# Reworking a minibinder against a HopJ effector, residue by residue

The binder covers a patch of helix, strand and loop on the HopJ type III effector protein from Mucilaginibacter. Two helices of this 76-residue minibinder meet a surface bearing tryptophan, methionine and glutamine side chains, while its C-terminal tail reaches a neighboring cluster of aromatic rings.

Target sequence: MEEQLRGLITGLKENSVTFNDVIDFIQTRYWHQPTAFKNGEAYNEATQNQGSAKVFAFARLNNLTAEDTLYLFAEHYLSVLENPNAADHQNIRQFIAHGWPGVVFEGEALMVK

Starting binder: NDLNKRKIAIFKILLKELENQGFELDPDIEDYLFSFFIQLMKKNPELKFTPEQIIFILKAYLEYLNKNGGHSSDHV

Folding the sequences together gives this model.
Amino acid sequence: MEEQLRGLITGLKENSVTFNDVIDFIQTRYWHQPTAFKNGEAYNEATQNQGSAKVFAFARLNNLTAEDTLYLFAEHYLSVLENPNAADHQNIRQFIAHGWPGVVFEGEALMVK
Amino acid sequence: NDLNKRKIAIFKILLKELENQGFELDPDIEDYLFSFFIQLMKKNPELKFTPEQIIFILKAYLEYLNKNGGHSSDHV
């Protein structure tokens, strides 16, 4: 695992890194194209939830565990943990329930620069 | 994947040329250009355009973006 990525994940686990920081990290290293994807029981059109598309595509390309992938959602993952009965952030909740087997992309959301 | 590497190499050359011509390309604009470039290559699998023609098309797309103000959400 790249040293910079390890540092990012460490910062996420210490609650010192925001979701915007994660998106910036990805955007520095990849070009993104809007891509539809299934996540558990949720279906995301190419015009929807592309922050989740970036996180899942990035995590898969870097062979991250389900746990580390969830940490990439930063404050949004914490919000889900703090509010287990809420209905927001369905992509996070679906990934907690179904993990990687539930994630199917219709194309390549990220291309390495 | 060698095909993707060739597309990326071509796109890097096109980006550098746009910057040399004085265009300001922030990361969001780069993503829009990349997505458009990939679609252009899919519709024209044999590259029949000169680099100058591709640049002209990309400039027209940039003008289109400025007029229509594309918005996407990084929602999760």

Every structure and every change in binding here is computed, not measured. Each design is built from, and compared with, the best one so far, called the template.

## 1. D28E

With D28E in place, the target is predicted to be engaged less well than by the template. The binder's D28, in helix 2, hydrogen bonds to the target's Q27. Glutamate keeps the charge but adds a methylene, which may overshoot that partner, though the variant cannot be placed reliably enough to tell.

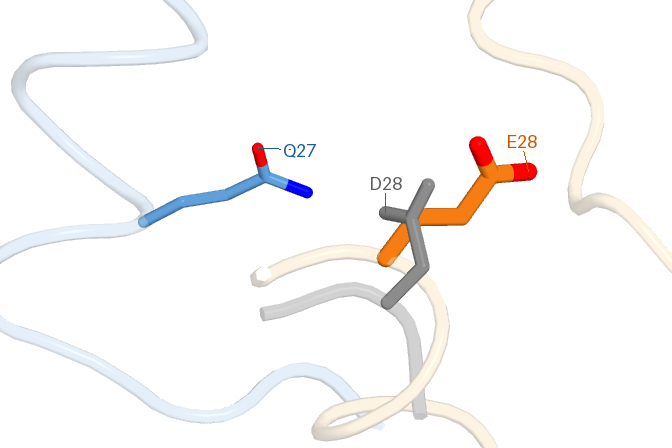
D28E beside the target's Q27, with the old side chain in gray, the new one in orange and the target in blue. Throughout, dashed lines are the polar contacts of just the one model drawn; the description keeps to bonds found in a majority of the models.

## 2. D74S + V76A

The predicted effect of D74S + V76A on binding is unfavorable. In the binder's tail, D74 forms a salt bridge with the target's K54, and V76 nestles among the target's F19, G51, F73, H76 and H89. Serine gives up the charge and alanine gives up nonpolar bulk. Either could matter, and the new binding geometry is uncertain.

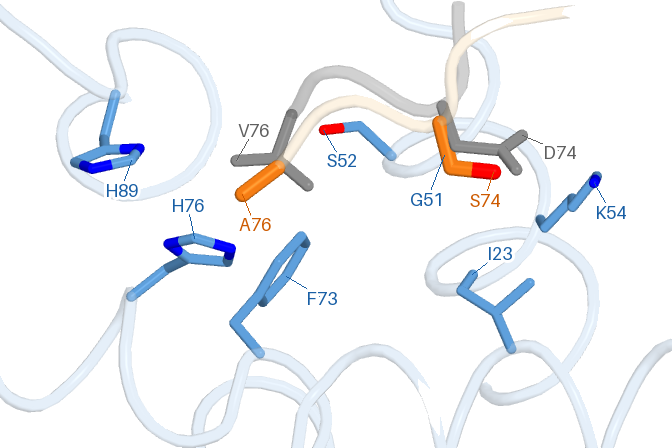
D74S + V76A near the target's K54, F73, H76 and H89.

## 3. F34G

There is reason to expect that F34G weakens binding. The binder's F34 extends from helix 2 to rest against the target's W31 and M111. No dependable complex emerges, but glycine removes the whole ring and tends to destabilize helices, so both the contact and its support may suffer.

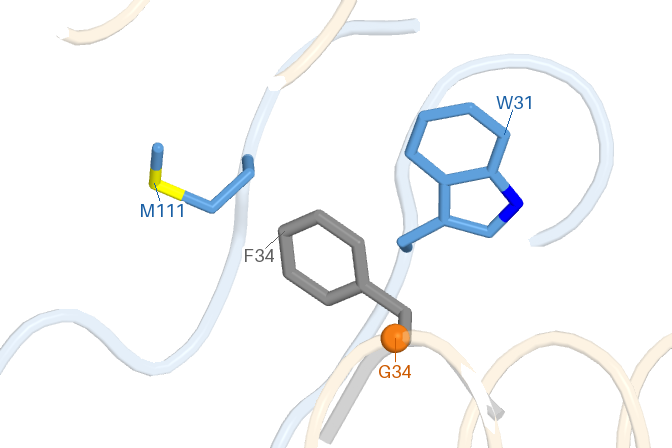
F34G, with the variant laid onto the earlier design's pose, beside the target's W31 and M111.

## 4. F11Y

The design carrying F11Y is predicted to hold the target less well than the template does. The binder's F11, in helix 1, lies against the target's W31. Tyrosine adds a hydroxyl that may be hard to accommodate in this nonpolar contact, although the variant's position remains unresolved.

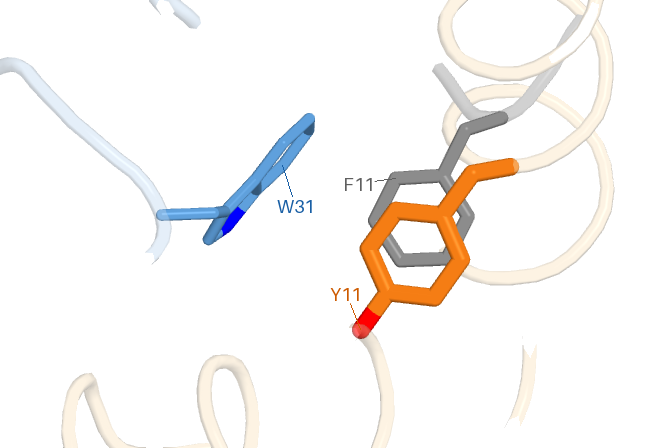
F11Y next to the target's W31.

## 5. L15Q + F34Y

For L15Q + F34Y, the computed effect on binding is unfavorable. The binder's L15, in helix 1, and F34 both touch the target's W31, with F34 also reaching the target's M111. Both replacements bring polar groups into a greasy contact. That is a plausible cost, but the docking is uncertain and neither can be blamed alone.

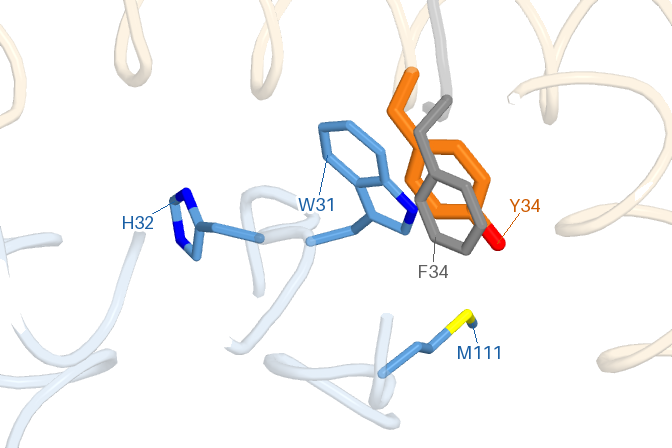
The F34Y replacement near the target's W31, H32 and M111.

## 6. L15F

We can expect L15F to make binding weaker. This time the binder's position 15 stays hydrophobic, but a rigid ring replaces the leucine touching the target's W31. With no trustworthy model of the complex, a poor steric fit is only a guess.

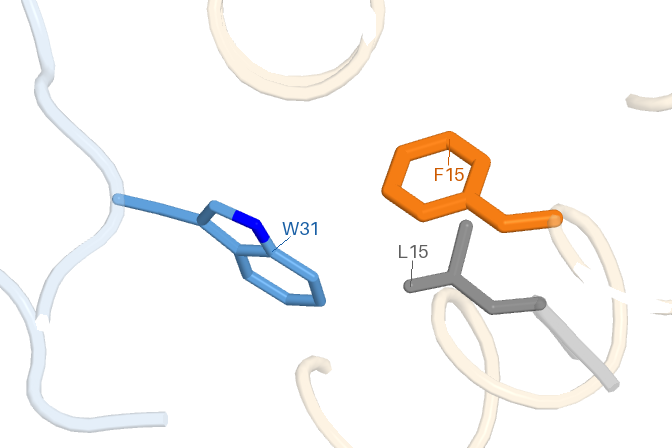
L15F alongside the target's W31.

## 7. V76N

With V76N, predicted engagement of the target falls below the template's. The binder's terminal valine sits among target rings, including F19 and F73. Asparagine is similar in size but polar, and would probably pay to shed its water there. Where the variant settles is unclear.

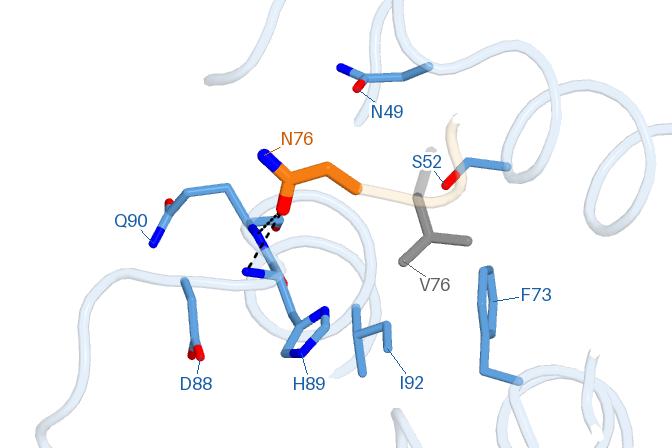
V76N among target residues including S52, F73 and H89.

## 8. I38M

The modelled effect of I38M on binding is favorable. The binder's I38, in helix 2, only grazes the target's Q33, while methionine brushes both Q33 and the target's M111. A longer, unbranched chain may follow this surface more easily, though such light contacts are a thin explanation. M38 joins the template.

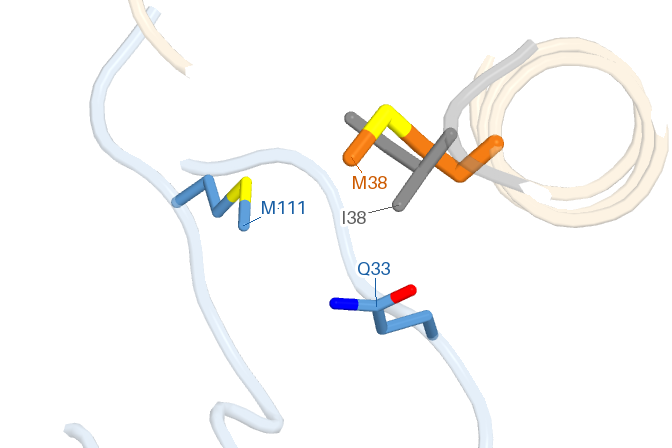
I38M with the target's Q33 and M111.

## 9. P27N + S35A

P27N + S35A is expected to strengthen binding. At the binder's position 27, in helix 2, asparagine keeps proline's contact with the target's Q27 and adds a hydrogen bond to the target's K113. The binder's A35 touches the target's Q33, as serine did.

Nearby, the binder's F34 gains contact with the target's H32 and Q33, and the binder's M38 settles against that same glutamine. The new bond and alanine's preference for helices could both help, but their shares cannot be separated. Both replacements are carried forward.

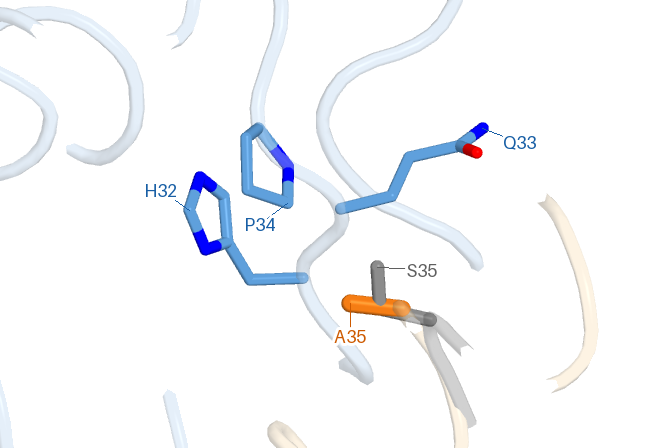
The S35A replacement beside the target's H32, Q33 and P34.

## 10. F11I

With F11I in place, the target is predicted to be engaged far less well than by the template. Isoleucine still touches the target's W31, and the binder's S73 gains backbone hydrogen bonds to the target's Q50 and G51.

Helix 2, however, loses contacts: the binder's D31 with the target's Q27, its F34 with the target's H32, and its M38 with the target's Q33. Phenylalanine's flat ring may help seat both helices in a way that a branched chain cannot.

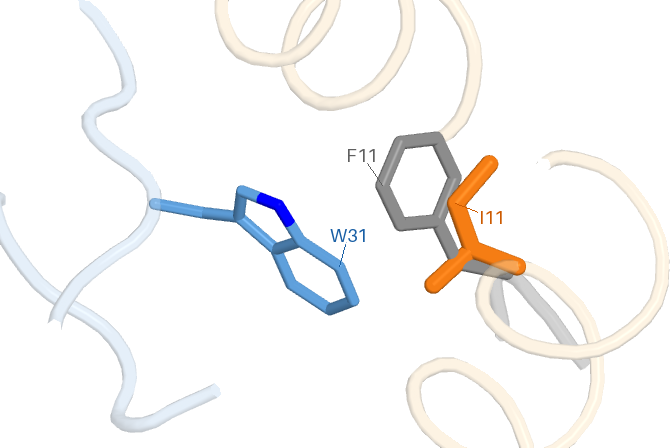
F11I against the target's W31.

## 11. I8L + F11L

The predicted effect of I8L + F11L is unfavorable. In helix 1, the binder's L8 keeps isoleucine's contact with the target's M111 and also reaches the target's W31, which the binder's L11 still touches. Yet the binder's N4, D31 and M38 lose contacts with the target's M111, Q27 and Q33, respectively. This fits a preference for phenylalanine at position 11, though I8L may contribute.

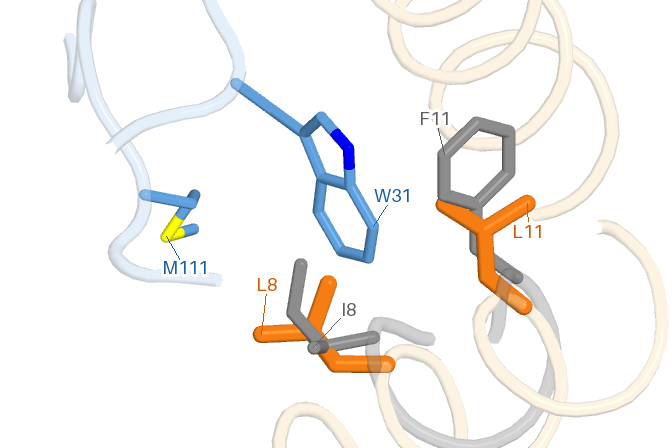
I8L + F11L near the target's W31 and M111.

## 12. M38T

There is reason to expect weaker binding from M38T. Threonine trades methionine's snug contact with the target's Q33 for a hydrogen bond to it. The binder's N27 gains a bond to the target's T28, while the binder's D31 loses its bond to the target's Q27. An exposed hydrogen bond competes with water and may not repay the lost surface contact.

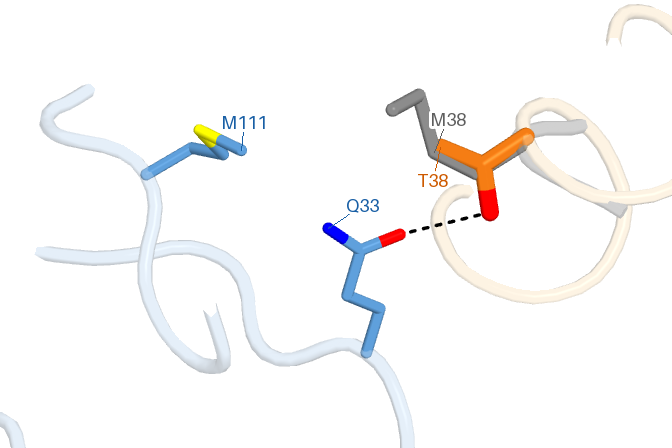
M38T beside the target's Q33 and M111.

## 13. D74Q

With D74Q, the target is predicted to be engaged about as well as by the template. The binder's D74 touches the target's I23 and pairs with its K54. Glutamine keeps the I23 contact and replaces the salt bridge with hydrogen bonds to the target's K54 and Q27.

Those bonds may offset the lost charge and the contacts that lapse elsewhere, between the binder's D31 and the target's Q27 and between the binder's V76 and the target's G51. The template keeps D74.

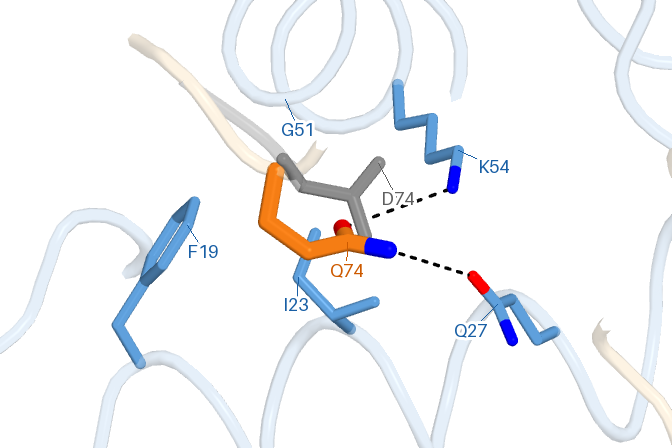
D74Q among the target's I23, Q27 and K54.

## 14. D31K

The computed effect of D31K on binding is strongly unfavorable. The binder's D31, in helix 2, hydrogen bonds to the target's Q27 and to the backbone of the target's H32, and also leans on that histidine. Lysine is longer, oppositely charged and unable to accept hydrogen bonds through its side chain. It probably cannot fill this role, and no reliable arrangement is found.

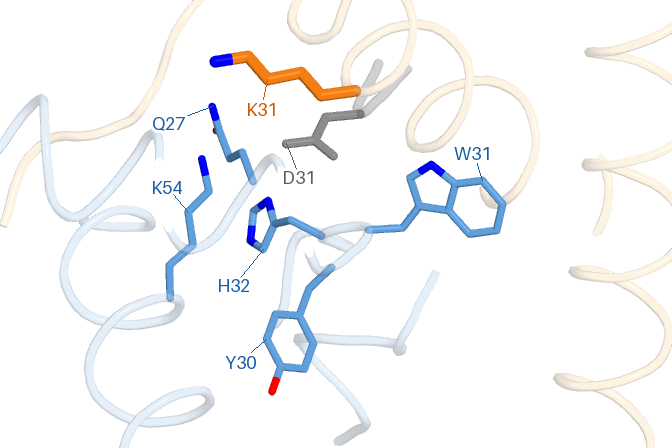
D31K near the target's Q27, W31, H32 and K54.

## 15. D74F

Binding is expected to weaken with D74F. Phenylalanine still touches the target's I23 but offers nothing polar to the target's K54. The contacts that lapse with D74Q lapse again, as does a backbone bond between the binder's H75 and the target's Q50. Since glutamine is tolerated, this position seems to need a polar partner for the lysine more than a negative charge.

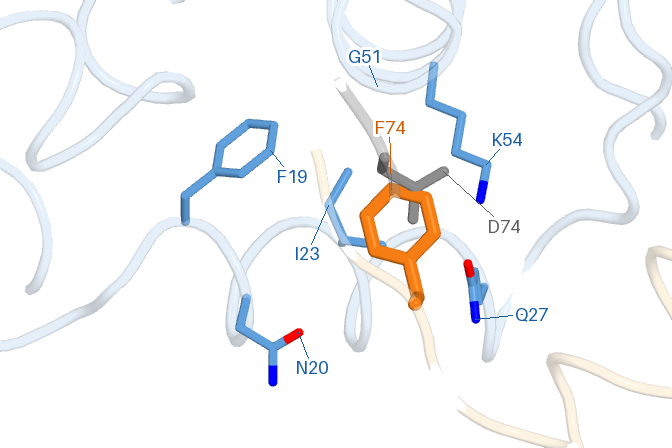
D74F, with the old binder laid onto the new pose, near the target's I23, Q27 and K54.

## 16. M38N

With M38N in place, predicted engagement roughly matches the template's. Asparagine hydrogen bonds to the target's Q33 and, unlike threonine, also lies against it as methionine does. That may explain why it holds level even though the binder's D31 loses its bond to the target's Q27 and the binder's F34 parts from the target's H32. M38 stays.

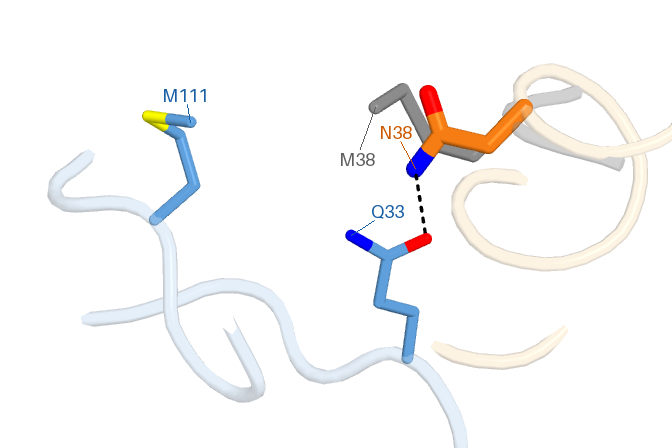
M38N with the target's Q33 and M111.

## 17. N4M + F34N

The modelled effect of N4M + F34N is strongly unfavorable. The binder's N4, in helix 1, hydrogen bonds to the target's E108 and touches its M111, while the binder's F34 spans the target's W31, H32, Q33 and M111. Methionine cannot make the same bond, and asparagine cannot cover the ring's area. The complex is too uncertain to read, and the damage may come from either change.

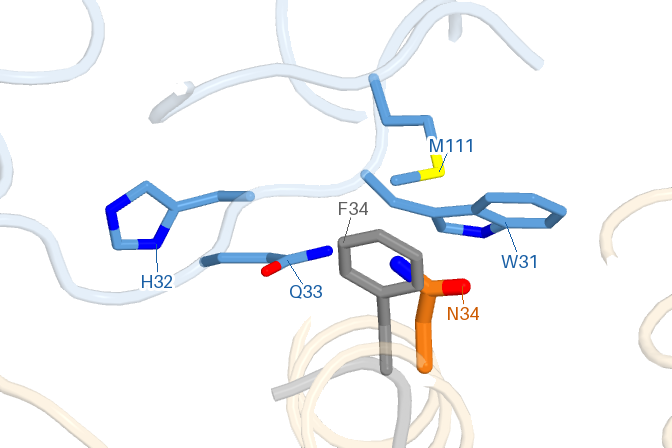
The F34N replacement near the target's W31, H32, Q33 and M111.

## 18. N27W

There is reason to expect that N27W makes binding much weaker. The binder's N27 touches the target's Q27 and hydrogen bonds to its K113. Tryptophan cannot accept that bond, but neither could the original proline, so its bulk may be an added problem. The variant has no convincing placement against which to check this.

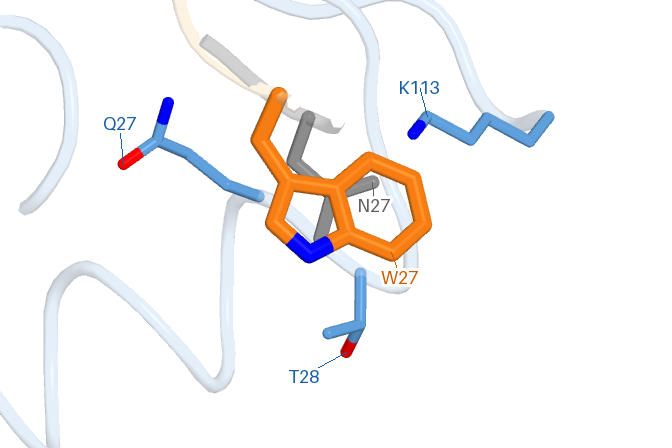
N27W among the target's Q27, T28 and K113.

## 19. I8A

With I8A in place, the target is predicted to be engaged better than by the template. The binder's position 8 touches the target's M111 both before and after, so the contacts do not explain the gain. Alanine may stabilize helix 1 or ease crowding. The replacement is kept.

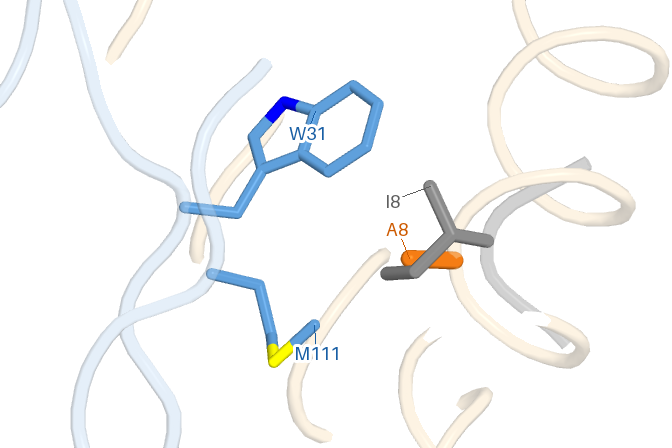
I8A near the target's W31 and M111.

## What this target wants from a binder

The best design overall combines I8A + P27N + S35A + I38M. It is predicted to bind far better than the starting binder, with a confidently modelled interface.

Final binder: NDLNKRKAAIFKILLKELENQGFELDNDIEDYLFAFFMQLMKKNPELKFTPEQIIFILKAYLEYLNKNGGHSSDHV

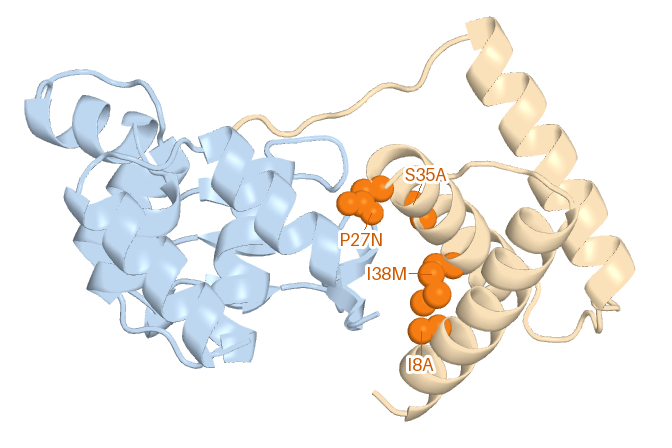
The final complex, with the target in pale blue, the binder in pale orange and the side chains that differ from the start as orange spheres.

The predictions favor a hydrophobic cradle for the target's W31, made from the binder's F11, L15 and F34, with a small alanine at binder position 8 beside the target's M111. Every design that alters the cradle fares worse, whether through added polarity, a different shape or a missing ring.

Along the binder's helix 2, they favor short polar side chains: D28 and D31 facing the target's Q27 and H32 backbone, and N27 reaching the target's K113. Avoid lengthening D28, putting lysine at 31 or putting tryptophan at 27. Against the target's Q33, methionine or asparagine suits binder position 38 better than the β-branched options tried. The binder's A35 sits well there too, although it and N27 are only tested as a pair.

In the binder's tail, the predictions favor aspartate or glutamine over phenylalanine at position 74, as a partner for the target's K54. At position 76, they favor nonpolar valine over asparagine, tucked among the target's aromatic rings.